Scientist: The target is acyl carrier protein: MSNIEERVKKIIVEQLGVDEAEVKNESSFVEDLGADSLDTVELVMALEEEFDTEIPDEEAEKITTVQAAIDYVTSNAQ

The starting design is an 85-residue minibinder: SDDEKEEIVRDLDKFLRELLDKYGKYLDDDQREQLEDVAVDILDEAEEIKEELEGSDDNSELADIAWRFLRRFFKIIRRFLKENQ

Predicted starting complex, target first:
């Protein structure tokens, strides 16, 4: 598991209050991990803080799965 | 449907209030009043967009817009929290 993947999953565990074992790369925040709309906003903003970035609205609303979060951060690190 | 659109607007109001309840204790009176004004503006804008989309079958567009409004609101809260540190 990459450093980015590990950090992203840690944020998801902390923000959504789920067990680490429940977090699969294909997991949907809403459909699989029990998030509501406020949780997903908070999650995206926690990603911004961890990775010192601002995610454009168009990209942020597409971050609906664990893999989408990892892909965004991986592509936009640096 | 009109019921689904009303629920989207009503849910947005609920989430804005949850954020105010959660973070308001860390904010001064002026910051809280500014956020309350922003919340009213957001709800007015959401209603205008709901009217513009009347007759549309695409509820995903309204949900995306509501999500962006909620994010805009939380960004203001985050800015205030950083200012107060």
């Amino acid at each position: 598991m990459s450093n980015i993947e590990e950090r992203v999953k840690k944020i998801i565990v902390e923000q959504l209050g789920v067990d680490e074992a429940e977090v699969k790369n294909e997991s949907s925040f809403v459909e699989d991990l029990g998030a509501d709309s406020l949780d997903t906003v908070e999650l995206v903003m926690a990603l911004e803080e961890e990775f010192d970035t601002e995610i454009p609205d168009e990209e942020a609303e597409k971050i609906t799965t664990v893999q989408a979060a990892i892909d965004y951060v991986t592509s936009n690190a640096q | 449907s009109d019921d689904e659109k009303e629920e989207i607007v009503r849910d947005l109001d609920k989430f804005l209030r949850e954020l105010l309840d959660k973070y308001g204790k860390y904010l001064d009176d002026d910051q809280r009043e500014q956020l309350e004004d922003v919340a009213v503006d957001i709800l007015d804008e959401a209603e205008e967009i709901k009217e513009e989309l009347e007759g549309s079958d695409d509820n995903s567009e309204l949900a995306d817009i509501a999500w962006r409004f909620l994010r805009r609101f939380f960004k203001i809260i985050r800015r205030f929290l950083k200012e107060n540190q």

How does it sit on the target?

Colleague: All the structures and binding effects here come from computation, not measurement. The binder's first helix covers target Leu38 with Phe15, Glu18 and Leu19, while its Lys22 pairs with target Glu42. Its third helix lays Trp67, Leu70 and Phe74 along a hydrophobic strip made of target Leu38, Val41, Val44 and Met45. Binder Arg68, Arg71, Arg78 and Lys82 form salt bridges with the surrounding acidic residues.

Scientist: Take that as the working design. Does L19Y/K22R/R68M strengthen binding to the target?

Colleague: No, predicted binding gets much weaker. Binder Leu19 rests against target Leu38, and binder Lys22 and Arg68 pair with target Glu42 and Glu61. Tyrosine adds bulk and methionine removes a charge, so either may hurt, but the variant cannot be placed reliably enough to tell.

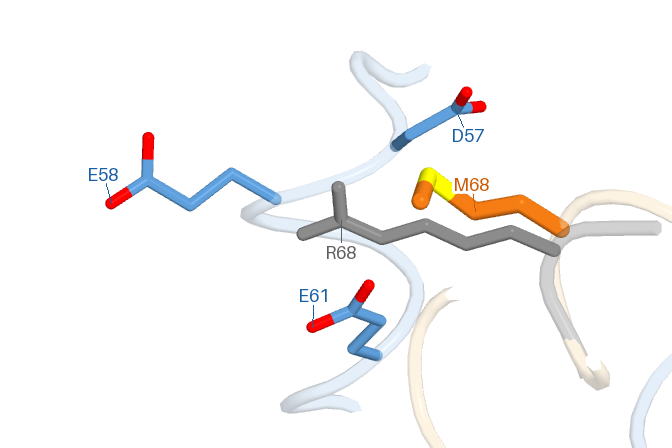
R68M near target Asp57, Glu58 and Glu61, with the old side chain gray, the new one orange and target residues blue. In every panel, a dashed line is a polar contact in that particular model; the text counts only contacts that most of the models share.

Scientist: What's the effect of R71K/R78H on binding?

Colleague: Negative, and strongly so in the prediction. Binder Arg71 bridges target Glu48 and Asp57 and hydrogen-bonds to the target's Ile55 backbone, while binder Arg78 pairs with target Glu48 and Glu49. The variant has no dependable binding position. Lysine's smaller charged tip and a mostly neutral histidine may be unable to sustain that network.

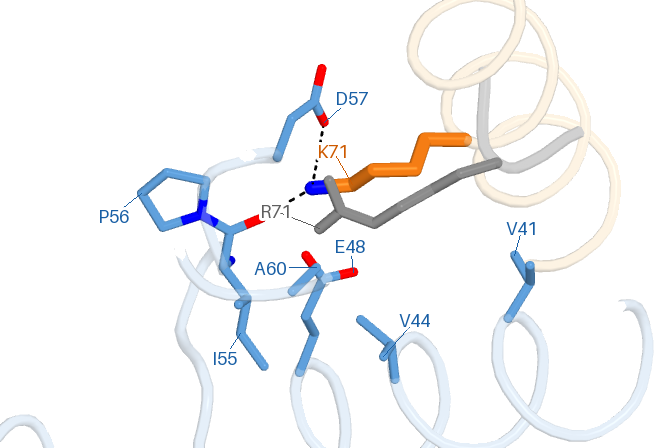
R71K among target Val41, Glu48, Ile55 and Asp57.

Scientist: Predict the consequence of F74Y/K75L for target engagement.

Colleague: Probably far weaker engagement. Binder Phe74 lies against target Val41, Glu42 and Met45, and binder Lys75 also meets that methionine. The new contacts are uncertain, but burying a hydroxyl and removing a positive charge beside an acidic surface could both be costly.

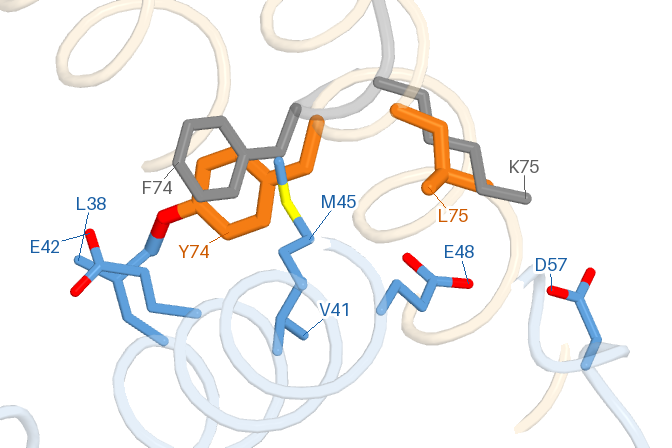
F74Y/K75L near target Val41, Glu42, Met45 and Asp57.

Scientist: Where does F74A/L81R land relative to the working design?

Colleague: Above it in predicted binding, so it becomes the working design. Binder Ala74 only grazes target Val41 and Met45, and binder Arg81 makes no lasting contact. However, binder Tyr23 now hydrogen-bonds to target Glu42 and leans on target Met45, and binder Leu19 reaches that glutamate too. Some third-helix contacts go. Removing the ring may let the first helix settle closer, though this step doesn't separate the substitutions.

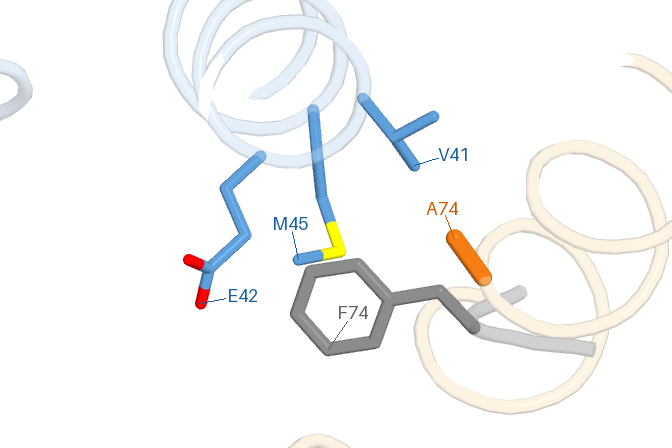
F74A facing target Val41, Glu42 and Met45.

Scientist: What's the verdict on F15N/R78V?

Colleague: Neutral. Computed binding is about the same, and the working design stays. Binder Asn15 still meets target Leu38 but lacks phenylalanine's contacts with target Asp36 and Ser37. Binder Val78 merely brushes target Met45, giving up arginine's backbone hydrogen bonds and its salt bridge to target Glu49. The contacts don't explain why these losses cost so little.

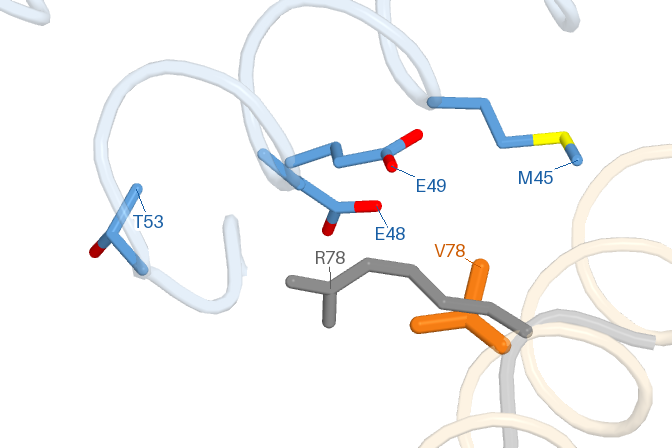
R78V beside target Met45, Glu48, Glu49 and Thr53.

Scientist: Does F15M/R68Q/R71L strengthen binding?

Colleague: No, binding is predicted to weaken. Binder Met15 loses phenylalanine's contact with target Asp36, and binder Gln68 reduces the salt bridge with target Glu61 to a hydrogen bond. Binder Leu71 exchanges arginine's polar network for contact with target Val41, Val44 and Asp57. Losing both arginines together may be too costly against this acidic target.

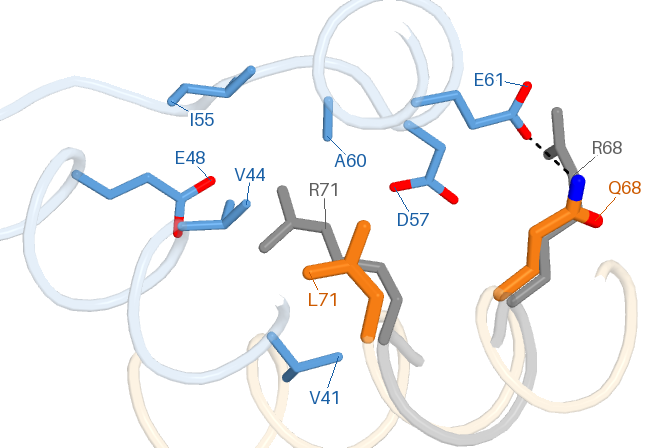
R71L and R68Q near target Val41, Val44, Asp57 and Glu61.

Scientist: What's the effect of F15W/R71Y/K75M?

Colleague: Negative, with a large predicted drop. Binder Trp15 meets target Ser37 but misses the neighbors that phenylalanine covers. Binder Tyr71 lies against target Val41 and Glu61 without arginine's salt bridges, and binder Met75 touches target Asp57 without lysine's charge. Depriving that aspartate of these charged partners is a plausible cause.

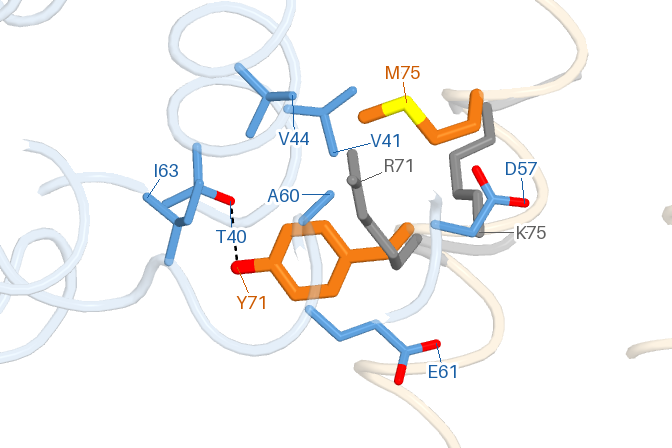
R71Y/K75M near target Val41, Asp57 and Glu61, with the old binder laid onto the new pose.

Scientist: What do you predict L19E/R71K does to target engagement?

Colleague: Probably weakens it greatly, and no clear bound arrangement emerges. Binder Leu19 sits against target Leu38 and Glu42, so glutamate there would face both a hydrophobic side chain and a like charge. Binder Lys71 may also fail to span target Glu48 and Asp57 as arginine does.

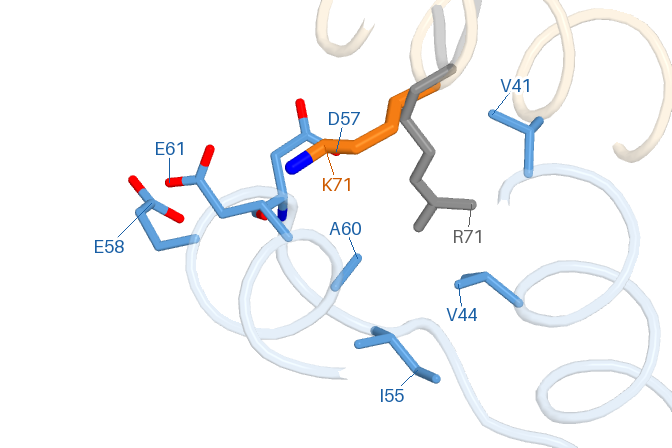
R71K near target Val41, Ile55 and Asp57, with the variant laid onto the earlier design's pose.

Scientist: Where does the L70Q/R71W variant land?

Colleague: Far below the working design in the prediction. Binder Leu70 covers target Leu38 and Val41, a nonpolar surface ill suited to glutamine, and tryptophan cannot reproduce binder Arg71's salt bridges. Either could matter, but the variant's placement is too uncertain to say.

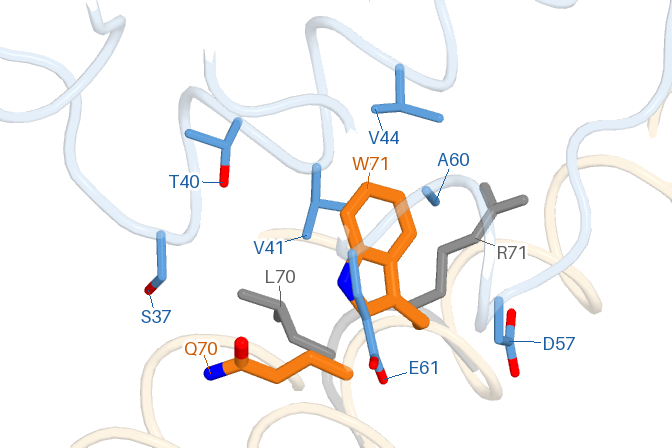
R71W and L70Q near target Ser37, Val41, Val44 and Asp57.

Scientist: What's the verdict on F15L/L70F?

Colleague: Unfavorable, with much weaker modelled binding. Binder Phe15 and Leu70 both touch target Leu38, and exchanging their side chains leaves no trustworthy model of the complex. Both positions remain hydrophobic, which suggests a problem of shape, perhaps a ring crowding target Leu38 and Val41.

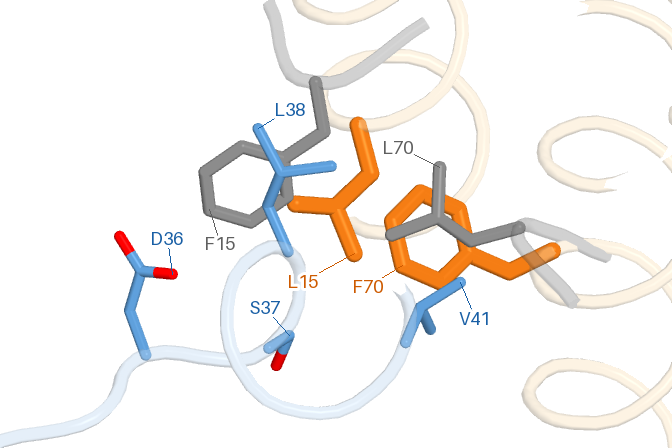
L70F and F15L around target Asp36, Ser37, Leu38 and Val41.

Scientist: Does K22M/Y23I/W67F make the binder hold more strongly?

Colleague: No, expected binding falls sharply. Binder Lys22 forms a salt bridge and Tyr23 a hydrogen bond with target Glu42, while binder Trp67 hydrogen-bonds to target Thr40. The variant's contacts are unresolved, but none of the new side chains can make those bonds, which probably contributes.

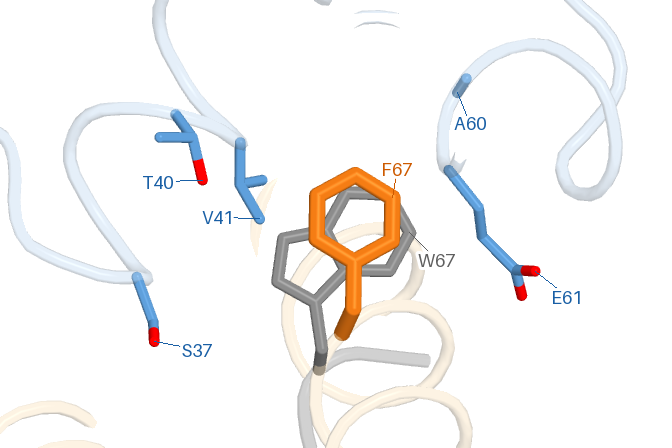
W67F among target Thr40, Val41, Ala60 and Glu61.

Scientist: Give me the effect of F15N/D64L/R71L.

Colleague: Positive, by prediction, and all three substitutions enter the working design. Binder Leu71 trades arginine's polar network for hydrophobic contact with target Val41, Val44 and Met45. Binder Leu64 rests against target Glu61, where aspartate offers a like charge and no stable contact. Binder Asn15 only skims target Ser37 and Leu38. R71L also appears in a losing step, so context seems to matter: here the binder keeps Arg68 and sheds a negative charge, which may offset the lost arginine.

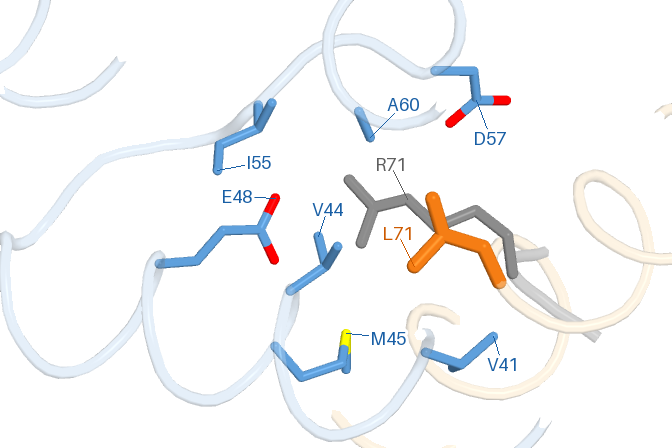
R71L among target Val41, Val44, Met45 and Asp57.

Scientist: Predict how A74Y/R78Y affects target engagement.

Colleague: Probably weaker engagement. Binder Tyr74 extends alanine's contact with target Met45 to target Val41 and Glu42, but the first helix loses some contact through binder Glu18 and Tyr23. Binder Tyr78 stays on target Met45 without arginine's salt bridge to target Glu48. This fits the idea that a ring at binder position 74 holds the first helix away.

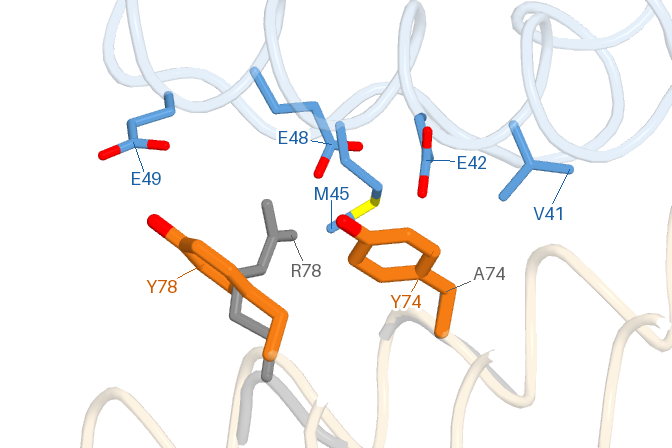
A74Y/R78Y facing target Val41, Glu42, Met45 and Glu48.

Scientist: Where does L64H/R78Y fall relative to the working design?

Colleague: Below it, as computed. Binder His64 has only glancing contact with target Glu61, which leucine rests against. Binder Tyr78 lies by target Glu48, Thr53 and Glu54, lacking arginine's salt bridge and its contact with target Met45. Binder Trp67 and Leu71 also lose some coverage of the hydrophobic strip, which may outweigh gains along the first helix.

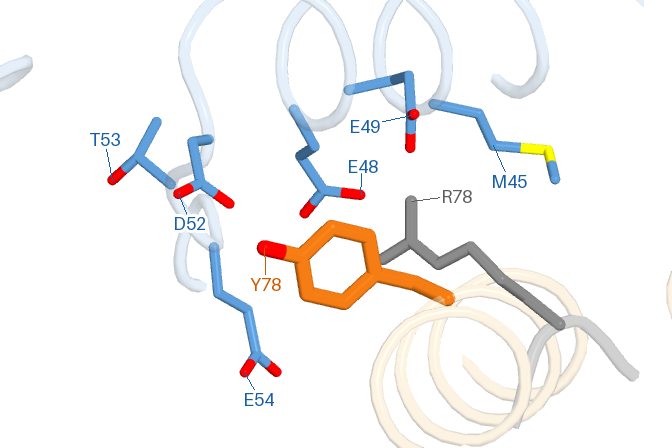
R78Y near target Met45, Glu48, Thr53 and Glu54.

Scientist: And the verdict on K22R/W67N?

Colleague: Unfavorable, with far weaker predicted binding. Binder Arg22 preserves the salt bridge to target Glu42, so suspicion falls on the other substitution. Binder Trp67 spreads over target Ser37, Val41, Val44, Ala60 and Glu61 and hydrogen-bonds to target Thr40. The much smaller asparagine scarcely reaches that surface.

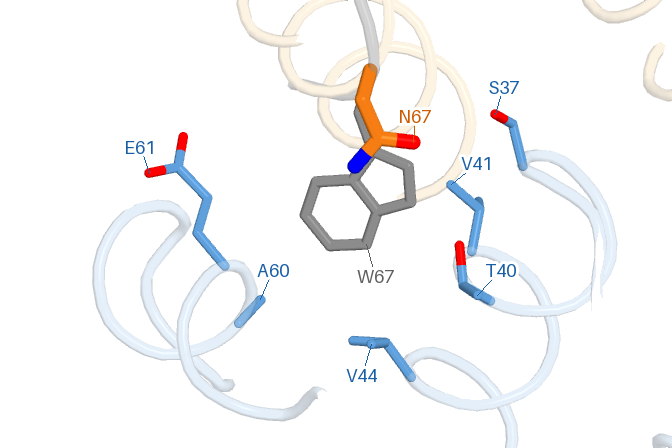
W67N among target Ser37, Thr40, Val41 and Ala60.

Scientist: Does S56E/R78F strengthen binding?

Colleague: Yes, modelled binding strengthens, and this becomes the working design. Binder Phe78 keeps the contact with target Met45 while giving up the salt bridge to target Glu48, and binder Arg81 now pairs with target Glu49. Binder Glu56, in a loop, has no persistent target contact. A fully nonpolar ring may suit the methionine better than tyrosine or the shorter valine, but the loop substitution could contribute too.

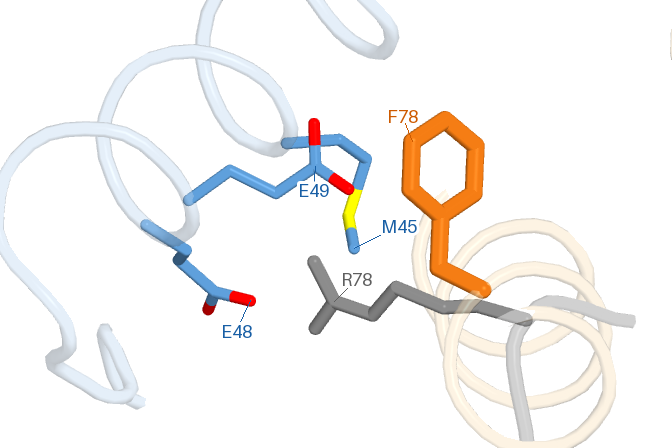
R78F beside target Met45, Glu48 and Glu49.

Scientist: What consequence do you predict for L19K/K75V/F78Y?

Colleague: Probably much weaker engagement, with no reliable placement on the target. In the working design, binder Lys75 bridges target Glu48 and Asp57 and bonds to the target's Ile55 backbone, the role binder Arg71 has at the start. Valine cannot do that. Binder Lys19 would also bring a charge to target Leu38, and binder Tyr78 a hydroxyl near target Met45, so the blame may be shared.

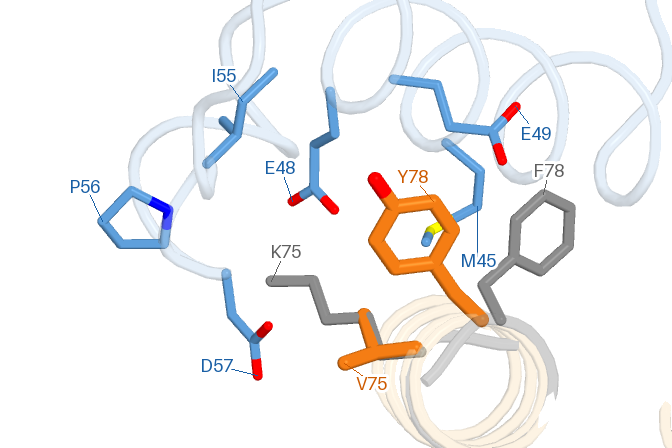
F78Y and K75V near target Met45, Glu48, Ile55 and Asp57, with the variant laid onto the earlier design's pose.

Scientist: Where does L19S/Y23L/A74K land?

Colleague: Far below the working design in expected binding. Serine shrinks the side chain covering target Leu38, leucine cannot keep binder Tyr23's hydrogen bond to target Glu42, and lysine puts length and charge where binder Ala74 meets target Met45. Each is a possible cause, as the new contacts cannot be established.

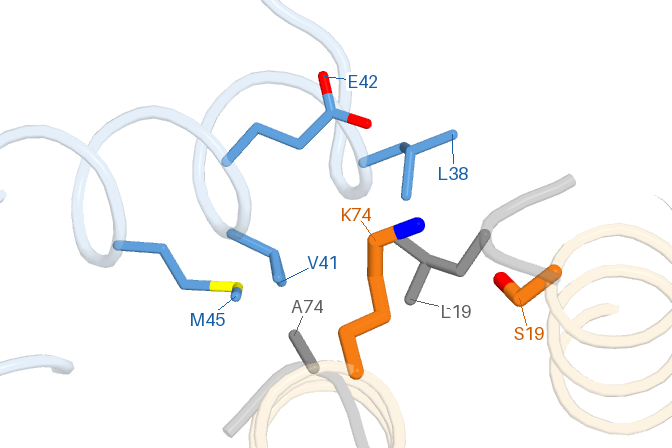
A74K and L19S near target Leu38, Val41, Glu42 and Met45.

Scientist: Which design comes out best overall?

Colleague: The one carrying F15N/S56E/D64L/R71L/F74A/R78F/L81R, which has a confidently modelled interface and far better predicted binding than the start.

Its sequence is: SDDEKEEIVRDLDKNLRELLDKYGKYLDDDQREQLEDVAVDILDEAEEIKEELEGEDDNSELALIAWRFLLRFAKIIFRFRKENQ

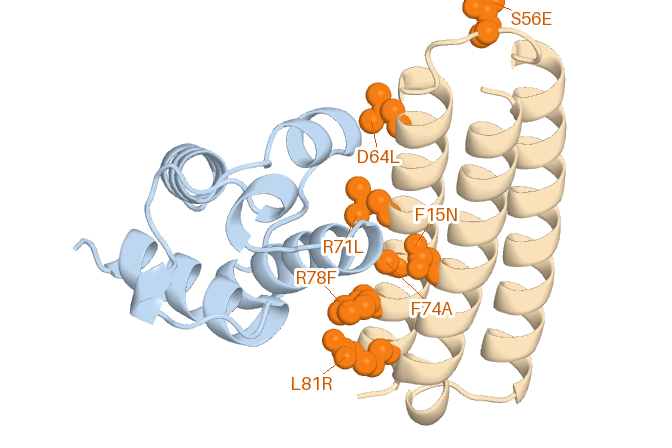
The whole final complex, with the target pale blue, the binder pale orange and side chains that differ from the start as orange spheres.

Scientist: So what does this target want from a binder?

Colleague: The predictions favor hydrophobic cover for its central strip, with polar and positive partners around it. Every step combines substitutions, so individual preferences are inferences. In the center, binder Leu19 and Leu70 cover target Leu38, binder Leu71 meets target Val41 and Val44, and a small Ala74 and nonpolar Phe78 on the binder share target Met45. Binder Trp67 supplies both a broad ring and a hydrogen bond to target Thr40.

Around the rim, binder Lys22 and Tyr23 hold target Glu42, and binder Leu64 and Arg68 meet target Glu61. Binder Arg72, Lys75 and Arg81 supply salt bridges across target Asp57, Glu48 and Glu49.

The predictions disfavor polar or charged replacements for binder Leu19, changes to its Leu70, shrinking its Trp67, bulk at its position 74 and tyrosine at its position 78. They allow some salt bridges to be traded for hydrophobic contact, but favor keeping a positive partner for target Asp57 and Glu61.